# Nanobody recognition of an acyl carrier protein

The target is an acyl carrier protein from Actinomycetes.

Target sequence: MTSSAVPSPADVRSRTRDALRQRLGPLDTVPDETPLPDALGPRYDSLTALECIGLVEAEFGIEVDFIEHDVRHAFRSIAAITGFVHDLLEDQASLRAHR

Starting nanobody, numbered sequentially along the chain: EVQLVESGGGLVQPGGSLRLSCAASGFTLDSSYYIHWVRRAPGKGEELVARINLGTGRTYYADSVKGRFTISADISKNTAYLQMNSLRVEDTAVYYCARWPGSLGGLPPGTPIFHWGQGTLVTVSS

A model of the two together, with the target as the first chain:
């Protein structure tokens, strides 16, 4: 990640998949839009979901606000995570640009 | 071997206090990690109760415990704590301590990324 630019949505997606693979294993058969609980079944429990948030935080250097409903929505699928992370990084970059 | 061992749980009356400990072994609590306290109440899923970024000292608390619980760490004792004050019946749960990474450095294949303790039971009952 460069200090002056937010990664593209495609880059965020790719890095998200790489980070999640470390906990979830291969994801090549998991479509971006499919809810992770549906794609992975019982193996995707509440502990697994929490750990996936931690992986994304560590990959992108962000801290997620753990308001349960907001987090469940934001982390429901790879597409949702990608959008959430990209929006957060854009917001952070916008704040730095106005200082 | 990385281990986290929780202790300090027990039976306490509403309004009481308990201090939970999370003793780490096999690694040093340092700026590389977050420590989380997660609880599981009967019939419910896991809830993140509190966490601390050991690198910055920044903390997070669930709304349900804010103002009543305090997470801390004592690096010299390699131990994290959860001070629980003004306990309520709804705080009854098994409390787990967990280590989360601050960065996904180049870990060898098969190396565990997250580590969890076995849990300690807190029962709040009159």
């Amino acid at each position: 990640m460069t200090s002056s630019a937010v990664p593209s949505p495609a880059d965020v997606r790719s890095r998200t998949r790489d980070a999640l693979r470390q906990r979830l294993g291969p994801l090549d058969t998991v479509p971006d839009e499919t809810p992770l609980p549906d794609a992975l079944g019982p193996r995707y429990d509440s502990l697994t979901a929490l750990e996936c948030i931690g992986l994304v935080e560590a990959e992108f250097g962000i801290e997620v606000d753990f308001i349960e409903h907001d987090v469940r929505h934001a982390f429901r699928s790879i597409a949702a995570i990608t959008g959430f992370v990209h929006d957060l990084l854009e917001d952070q970059a916008s704040l730095r640009a106005h200082r | 071997e990385v281990q986290l061992v929780e202790s300090g749980g027990g039976l306490v009356q509403p309004g009481g206090s308990l201090r939970l400990s999370c003793a780490a072994s096999g690694f040093t609590l340092d700026s590389s990690y977050y420590i989380h306290w997660v609880r599981r109440a009967p019939g419910k899923g896991e809830e993140l109760v509190a966490r601390i970024n050991l690198g910055t000292g920044r903390t997070y608390y669930a709304d349900s415990v804010k103002g009543r619980f305090t997470i801390s760490a004592d690096i010299s004792k390699n131990t994290a704590y959860l001070q629980m004050n003004s306990l309520r019946v709804e705080d009854t749960a098994v409390y787990y301590c967990a280590r989360w990474p601050g960065s996904l450095g180049g870990l060898p294949p098969g190396t565990p990324i997250f580590h969890w303790g076995q849990g300690t039971l807190v029962t709040v009952s009159s």

All structures and outcomes described here are computer predictions of binding, and none has been measured.

## R51H

The first candidate places histidine at the binder's R51, a CDR2 residue that forms a salt bridge with target E57 and a hydrogen bond to the backbone of V64. Computed binding goes down sharply, and no reliable pose emerges. Histidine, shorter and mostly uncharged, probably cannot maintain either interaction. The starting design remains the template, the best design so far on which each candidate is built.

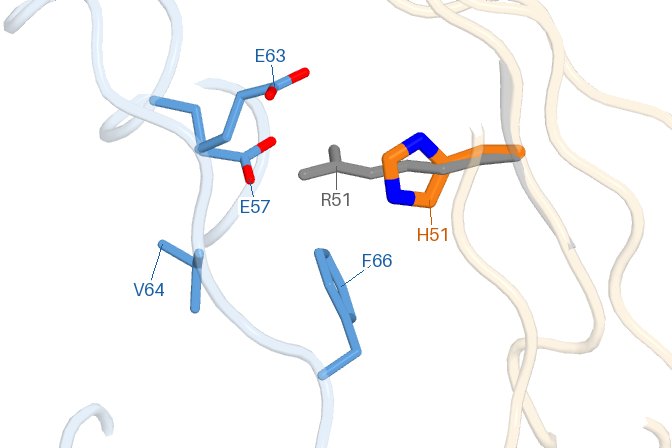
R51H laid onto the template's pose, with the old side chain in gray, the new one in orange, and target E57, E63, V64 and F66 in blue. The close-ups each come from a single predicted structure, whose polar contacts are dashed; the discussion ignores those that don't recur across predictions.

## F114T

In the binder's CDR3, F114 lies against the target helix at E51, G54 and L55. With threonine in its place, the candidate is predicted to bind worse. T114 touches and hydrogen-bonds to E51 but loses G54 and L55, while binder L48 gains contact with target L50. These gains apparently cannot replace a flat ring covering the space beside a glycine.

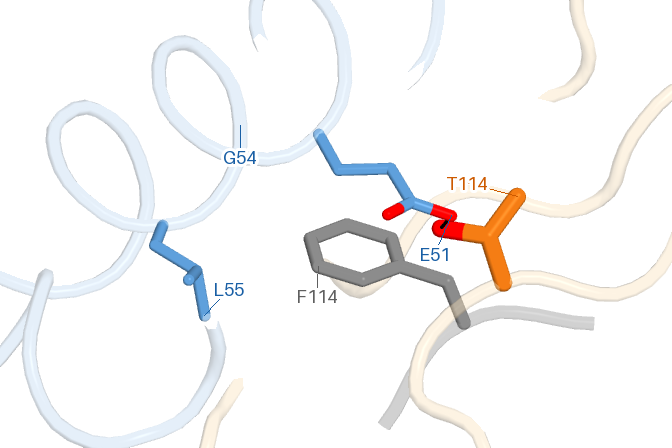
F114T beside target E51, G54 and L55.

## Y34N and F114I

Here isoleucine replaces the same ring, and asparagine replaces Y34 in CDR1, which touches and hydrogen-bonds to target E63. The pair ranks far lower than the template. Its binding geometry is uncertain, and this candidate alone cannot apportion the loss between the mutations.

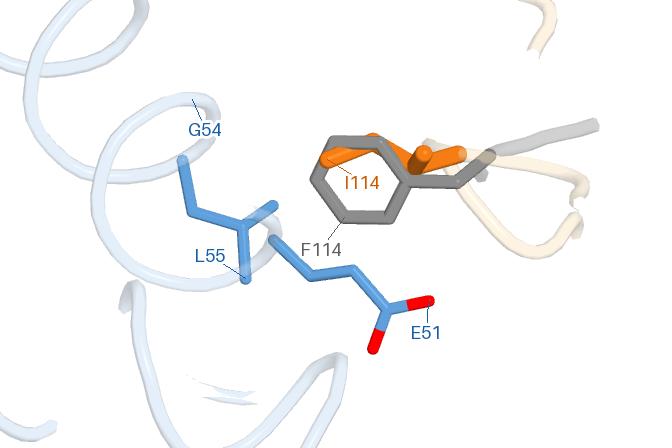
F114I with target E51, G54 and L55.

## Y34N

Made alone, Y34N shortens the side chain that meets target E63. The mutation is predicted to be damaging, though less so than the pair. N34 holds no lasting contact, presumably for lack of reach, and the comparison suggests that F114I adds harm of its own.

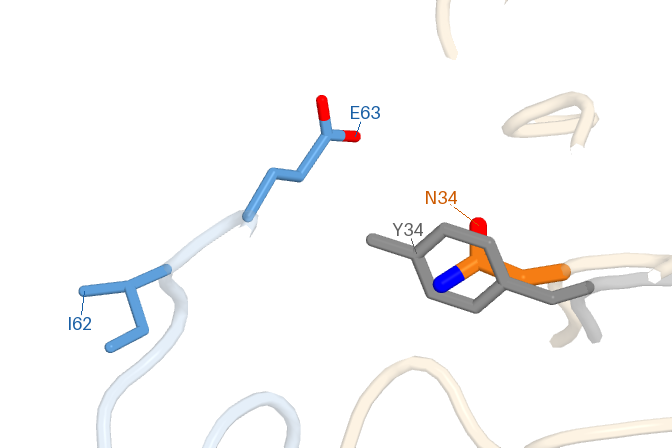
Y34N near target I62 and E63.

## I113N and F114H

Two CDR3 neighbours become polar: I113, which rests on target Q22 and L55, and F114, which covers E51, G54 and L55. Computed binding falls steeply. No dependable pose remains to inspect, but the loss of nonpolar cover around L55 is a plausible cause.

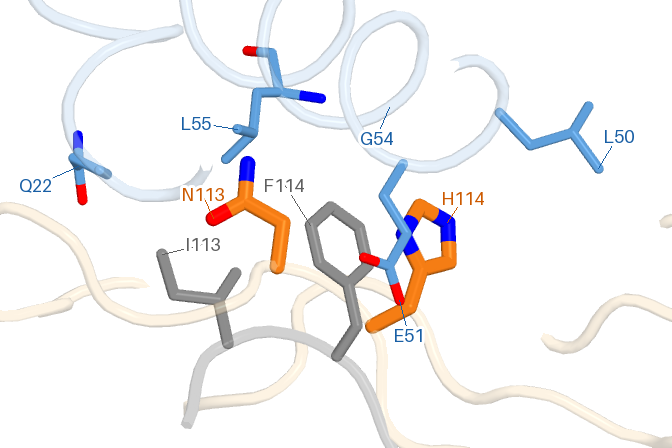
I113N and F114H superimposed on the template's pose, with target Q22, L50, E51, G54 and L55.

## R51L and F114Y

Leucine replaces the binder arginine that engages target E57 and V64, while the ring over target G54 acquires a hydroxyl. This candidate is predicted to bind much worse and cannot be placed with confidence. Lost charge or a crowded hydroxyl could contribute, but the pair does not separate them.

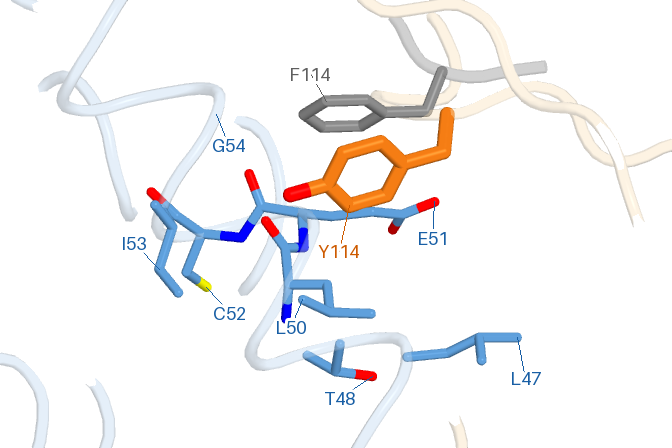
F114Y laid onto the template's pose, near target L47, L50, E51 and G54.

## R51L

The next candidate carries only R51L, removing the group that bonds to target E57 and the V64 backbone. It ranks far lower, again without a settled pose. Hydrophobic bulk seems no substitute for arginine's polar tip. Because R51L suffices for a large loss, the effect of F114Y remains unknown.

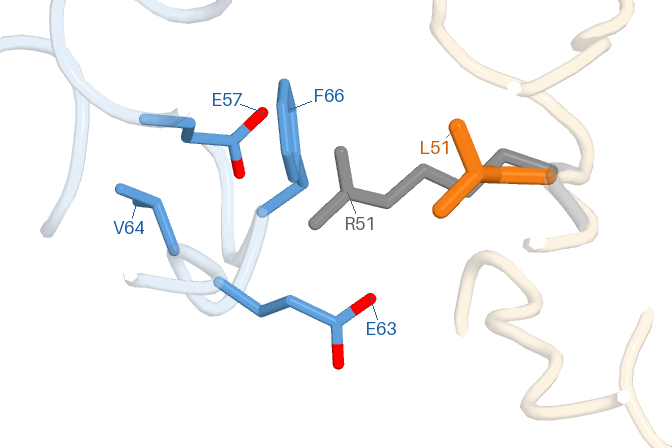
R51L overlaid on the template's pose, with target E57, E63, V64 and F66.

## G102I and I113V

In CDR3, G102 only grazes target A58 and becomes isoleucine, while I113, against target Q22 and L55, is trimmed to valine. Computed binding goes up, and both mutations enter the template. I102 brushes E57 and A58, and V113 keeps L55 but gives up Q22. These contacts do not explain the gain; replacing glycine may stiffen the loop, but neither mutation is tested alone.

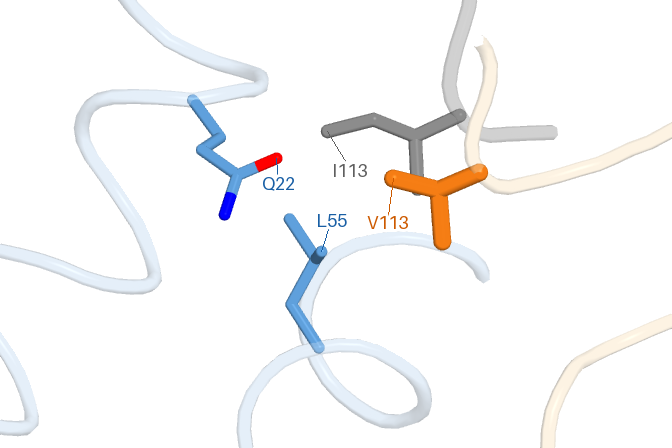
I113V beside target Q22 and L55.

## R58H and W100K

Histidine replaces CDR2's R58, a salt-bridge partner of target E63, and lysine replaces CDR3's W100, which sits on target L50, E51 and G54. The combination is predicted to be severely damaging and yields no trustworthy pose. Losing the ion pair, the aromatic surface or both could be responsible.

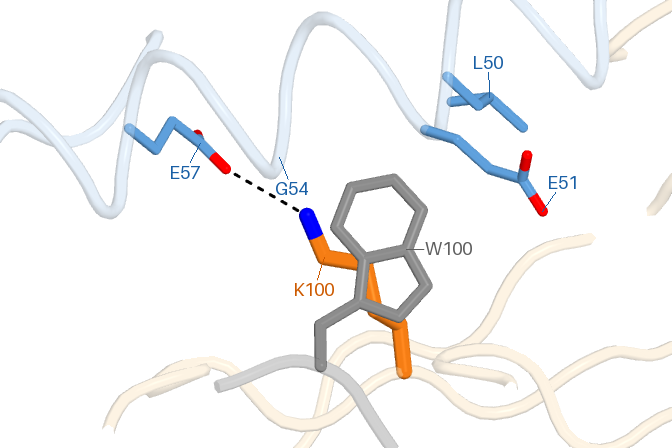
W100K with target L50, E51, G54 and E57.

## N53F

Binder N53, in CDR2, donates a hydrogen bond to target E63. Changing it to phenylalanine sends computed binding far down. F53 finds no stable contact, and binder Y60 loses a hydrogen bond to the backbone of target F66. A bulky ring with no donor is probably a poor partner for the E63 carboxylate.

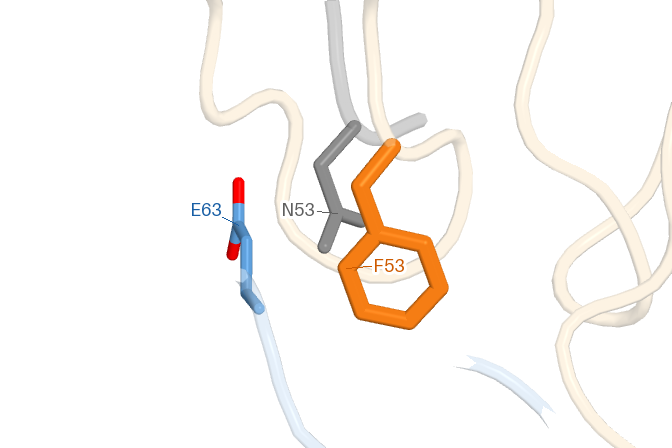
N53F near target E63.

## S103F

This mutation enlarges S103, a CDR3 residue that skims target A58. It is predicted to be tolerated, with little change, and is not carried forward. F103 settles against target G61, a contact that may be too peripheral to matter.

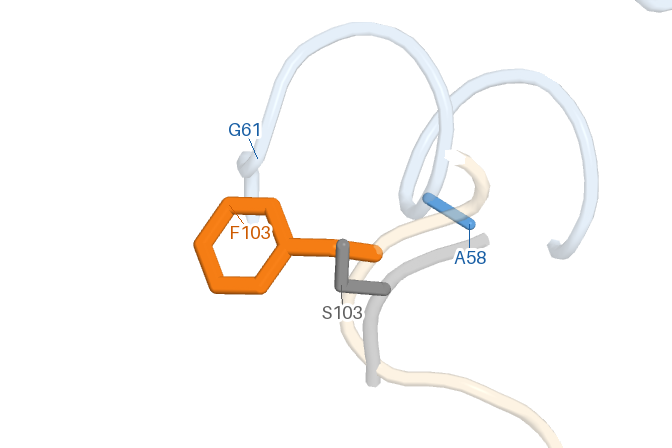
S103F with target A58 and G61.

## F114H

Histidine now replaces binder F114 alone, over target E51, G54 and L55. The candidate ranks far below the template, and its placement is unresolved. A ring shape appears insufficient: together with F114T, this result suggests a need for a broad, nonpolar face.

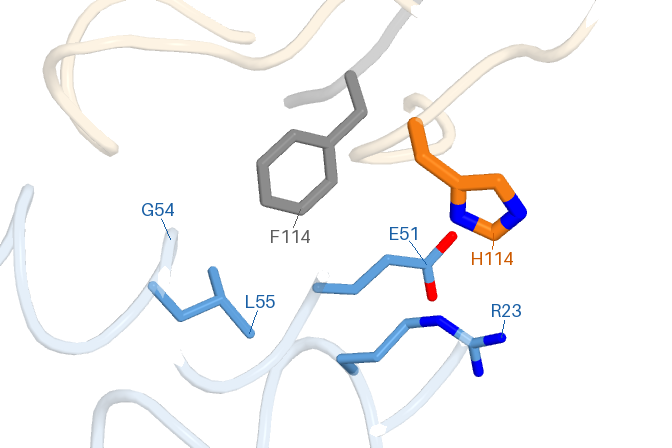
F114H among target R23, E51, G54 and L55.

## R51M

In the current template, R51 bonds to target E57 and V64 and also leans on F66. With methionine there, the nanobody is predicted to bind far worse and has no clear pose. Methionine offers length and flexibility, so charge and hydrogen bonding at the end of a long chain are the likely requirements, consistent with R51H and R51L.

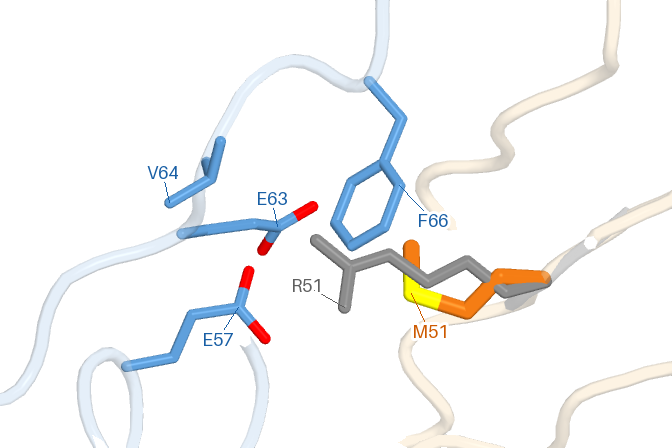
R51M laid onto the template's pose, beside target E57, E63, V64 and F66.

## R51H and W100Q

This candidate combines histidine at R51, the partner of target E57, V64 and F66, with glutamine at W100, which covers target L50, E51 and G54. Computed binding drops heavily, leaving the geometry in doubt. R51H alone causes a large loss in the starting design, so little can be inferred about W100Q.

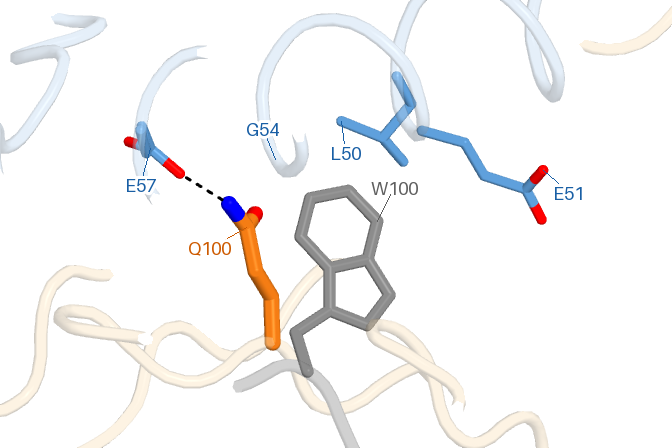
W100Q near target L50, E51, G54 and E57.

## S103F and L104N

Both mutations fall where CDR3 meets target A58, which S103 touches lightly and L104 more fully. The candidate ranks about level with the template, which stays unchanged. F103 contacts target F60 and G61, while N104 rests on A58 and shares a backbone-to-backbone hydrogen bond with it. Such a bond needs no particular side chain, which may explain the tolerance.

Binder Y60 gains contact with target I67 and loses its hydrogen bond to F66. That bond's loss is therefore unlikely to account by itself for the N53F result.

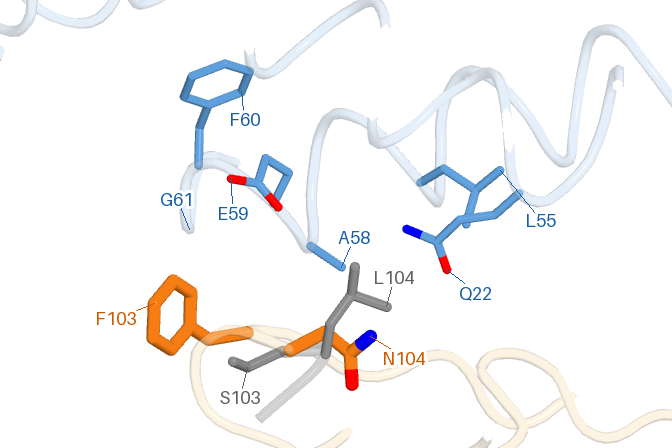
S103F and L104N with target Q22, L55, A58, E59, F60 and G61.

## Y34F and S103L

The template's Y34, which now lies against target E63 without a hydrogen bond, loses its hydroxyl, and S103, at the edge of target A58, becomes leucine. The pair is predicted to be advantageous and joins the template. F34 keeps the E63 contact, and L103 only brushes A58 and G61. The contacts reveal no clear cause, and neither mutation can take sole credit. Set beside Y34N, however, the result suggests that the ring matters more than the hydroxyl.

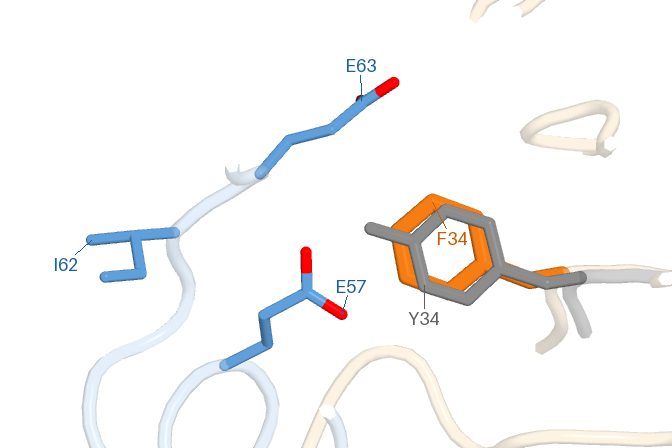
Y34F beside target E57, I62 and E63.

## W100F

Phenylalanine replaces the binder's larger W100 against target L50, E51 and G54. This candidate ranks higher and becomes the template. F100 retains the same partners, although binder V38 loses contact with target L50. The contacts alone do not explain the improvement, but the smaller ring may fit the helix more comfortably.

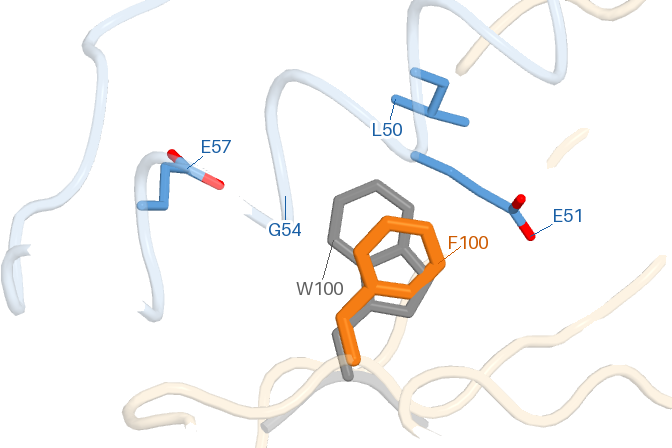
W100F against target L50, E51, G54 and E57.

## The design with Y34F, W100F, G102I, S103L and I113V

The best design overall carries these five mutations. It is predicted to bind far better than the starting nanobody, with a confidently modelled interface.

Final sequence: EVQLVESGGGLVQPGGSLRLSCAASGFTLDSSYFIHWVRRAPGKGEELVARINLGTGRTYYADSVKGRFTISADISKNTAYLQMNSLRVEDTAVYYCARFPILLGGLPPGTPVFHWGQGTLVTVSS

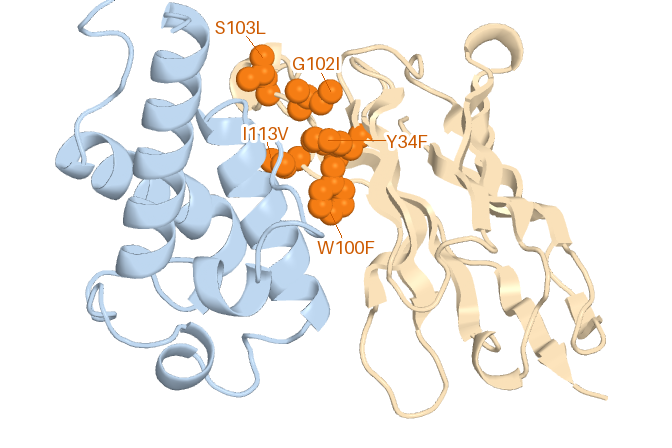
The final complex, with the target in pale blue, the binder in pale orange and the mutated side chains as orange spheres.

## What the target asks of a binder

At the target's acidic patch, the predictions favor specific polar partners: binder R51 for E57 and the V64 backbone, and N53 for E63. Binder R58 forms salt bridges with E63 and D65 in the final model, although its contribution is never isolated. An aromatic ring at binder position 34 adds packing against E63.

Along the target helix from L50 to L55, they favor nonpolar cover, with phenylalanines at binder positions 100 and 114 over G54 and valine at 113 against L55. Binder positions 103 and 104 appear more permissive. Framework residues E46, L48 and W116, along with CDR2's Y60, also make contacts but remain untested.

The mutations to avoid, on these predictions, are histidine, leucine or methionine at binder position 51, phenylalanine at 53, asparagine at 34, and polar side chains at 114. Isoleucine at 114 and the pairing of R58H with W100K are also suspect.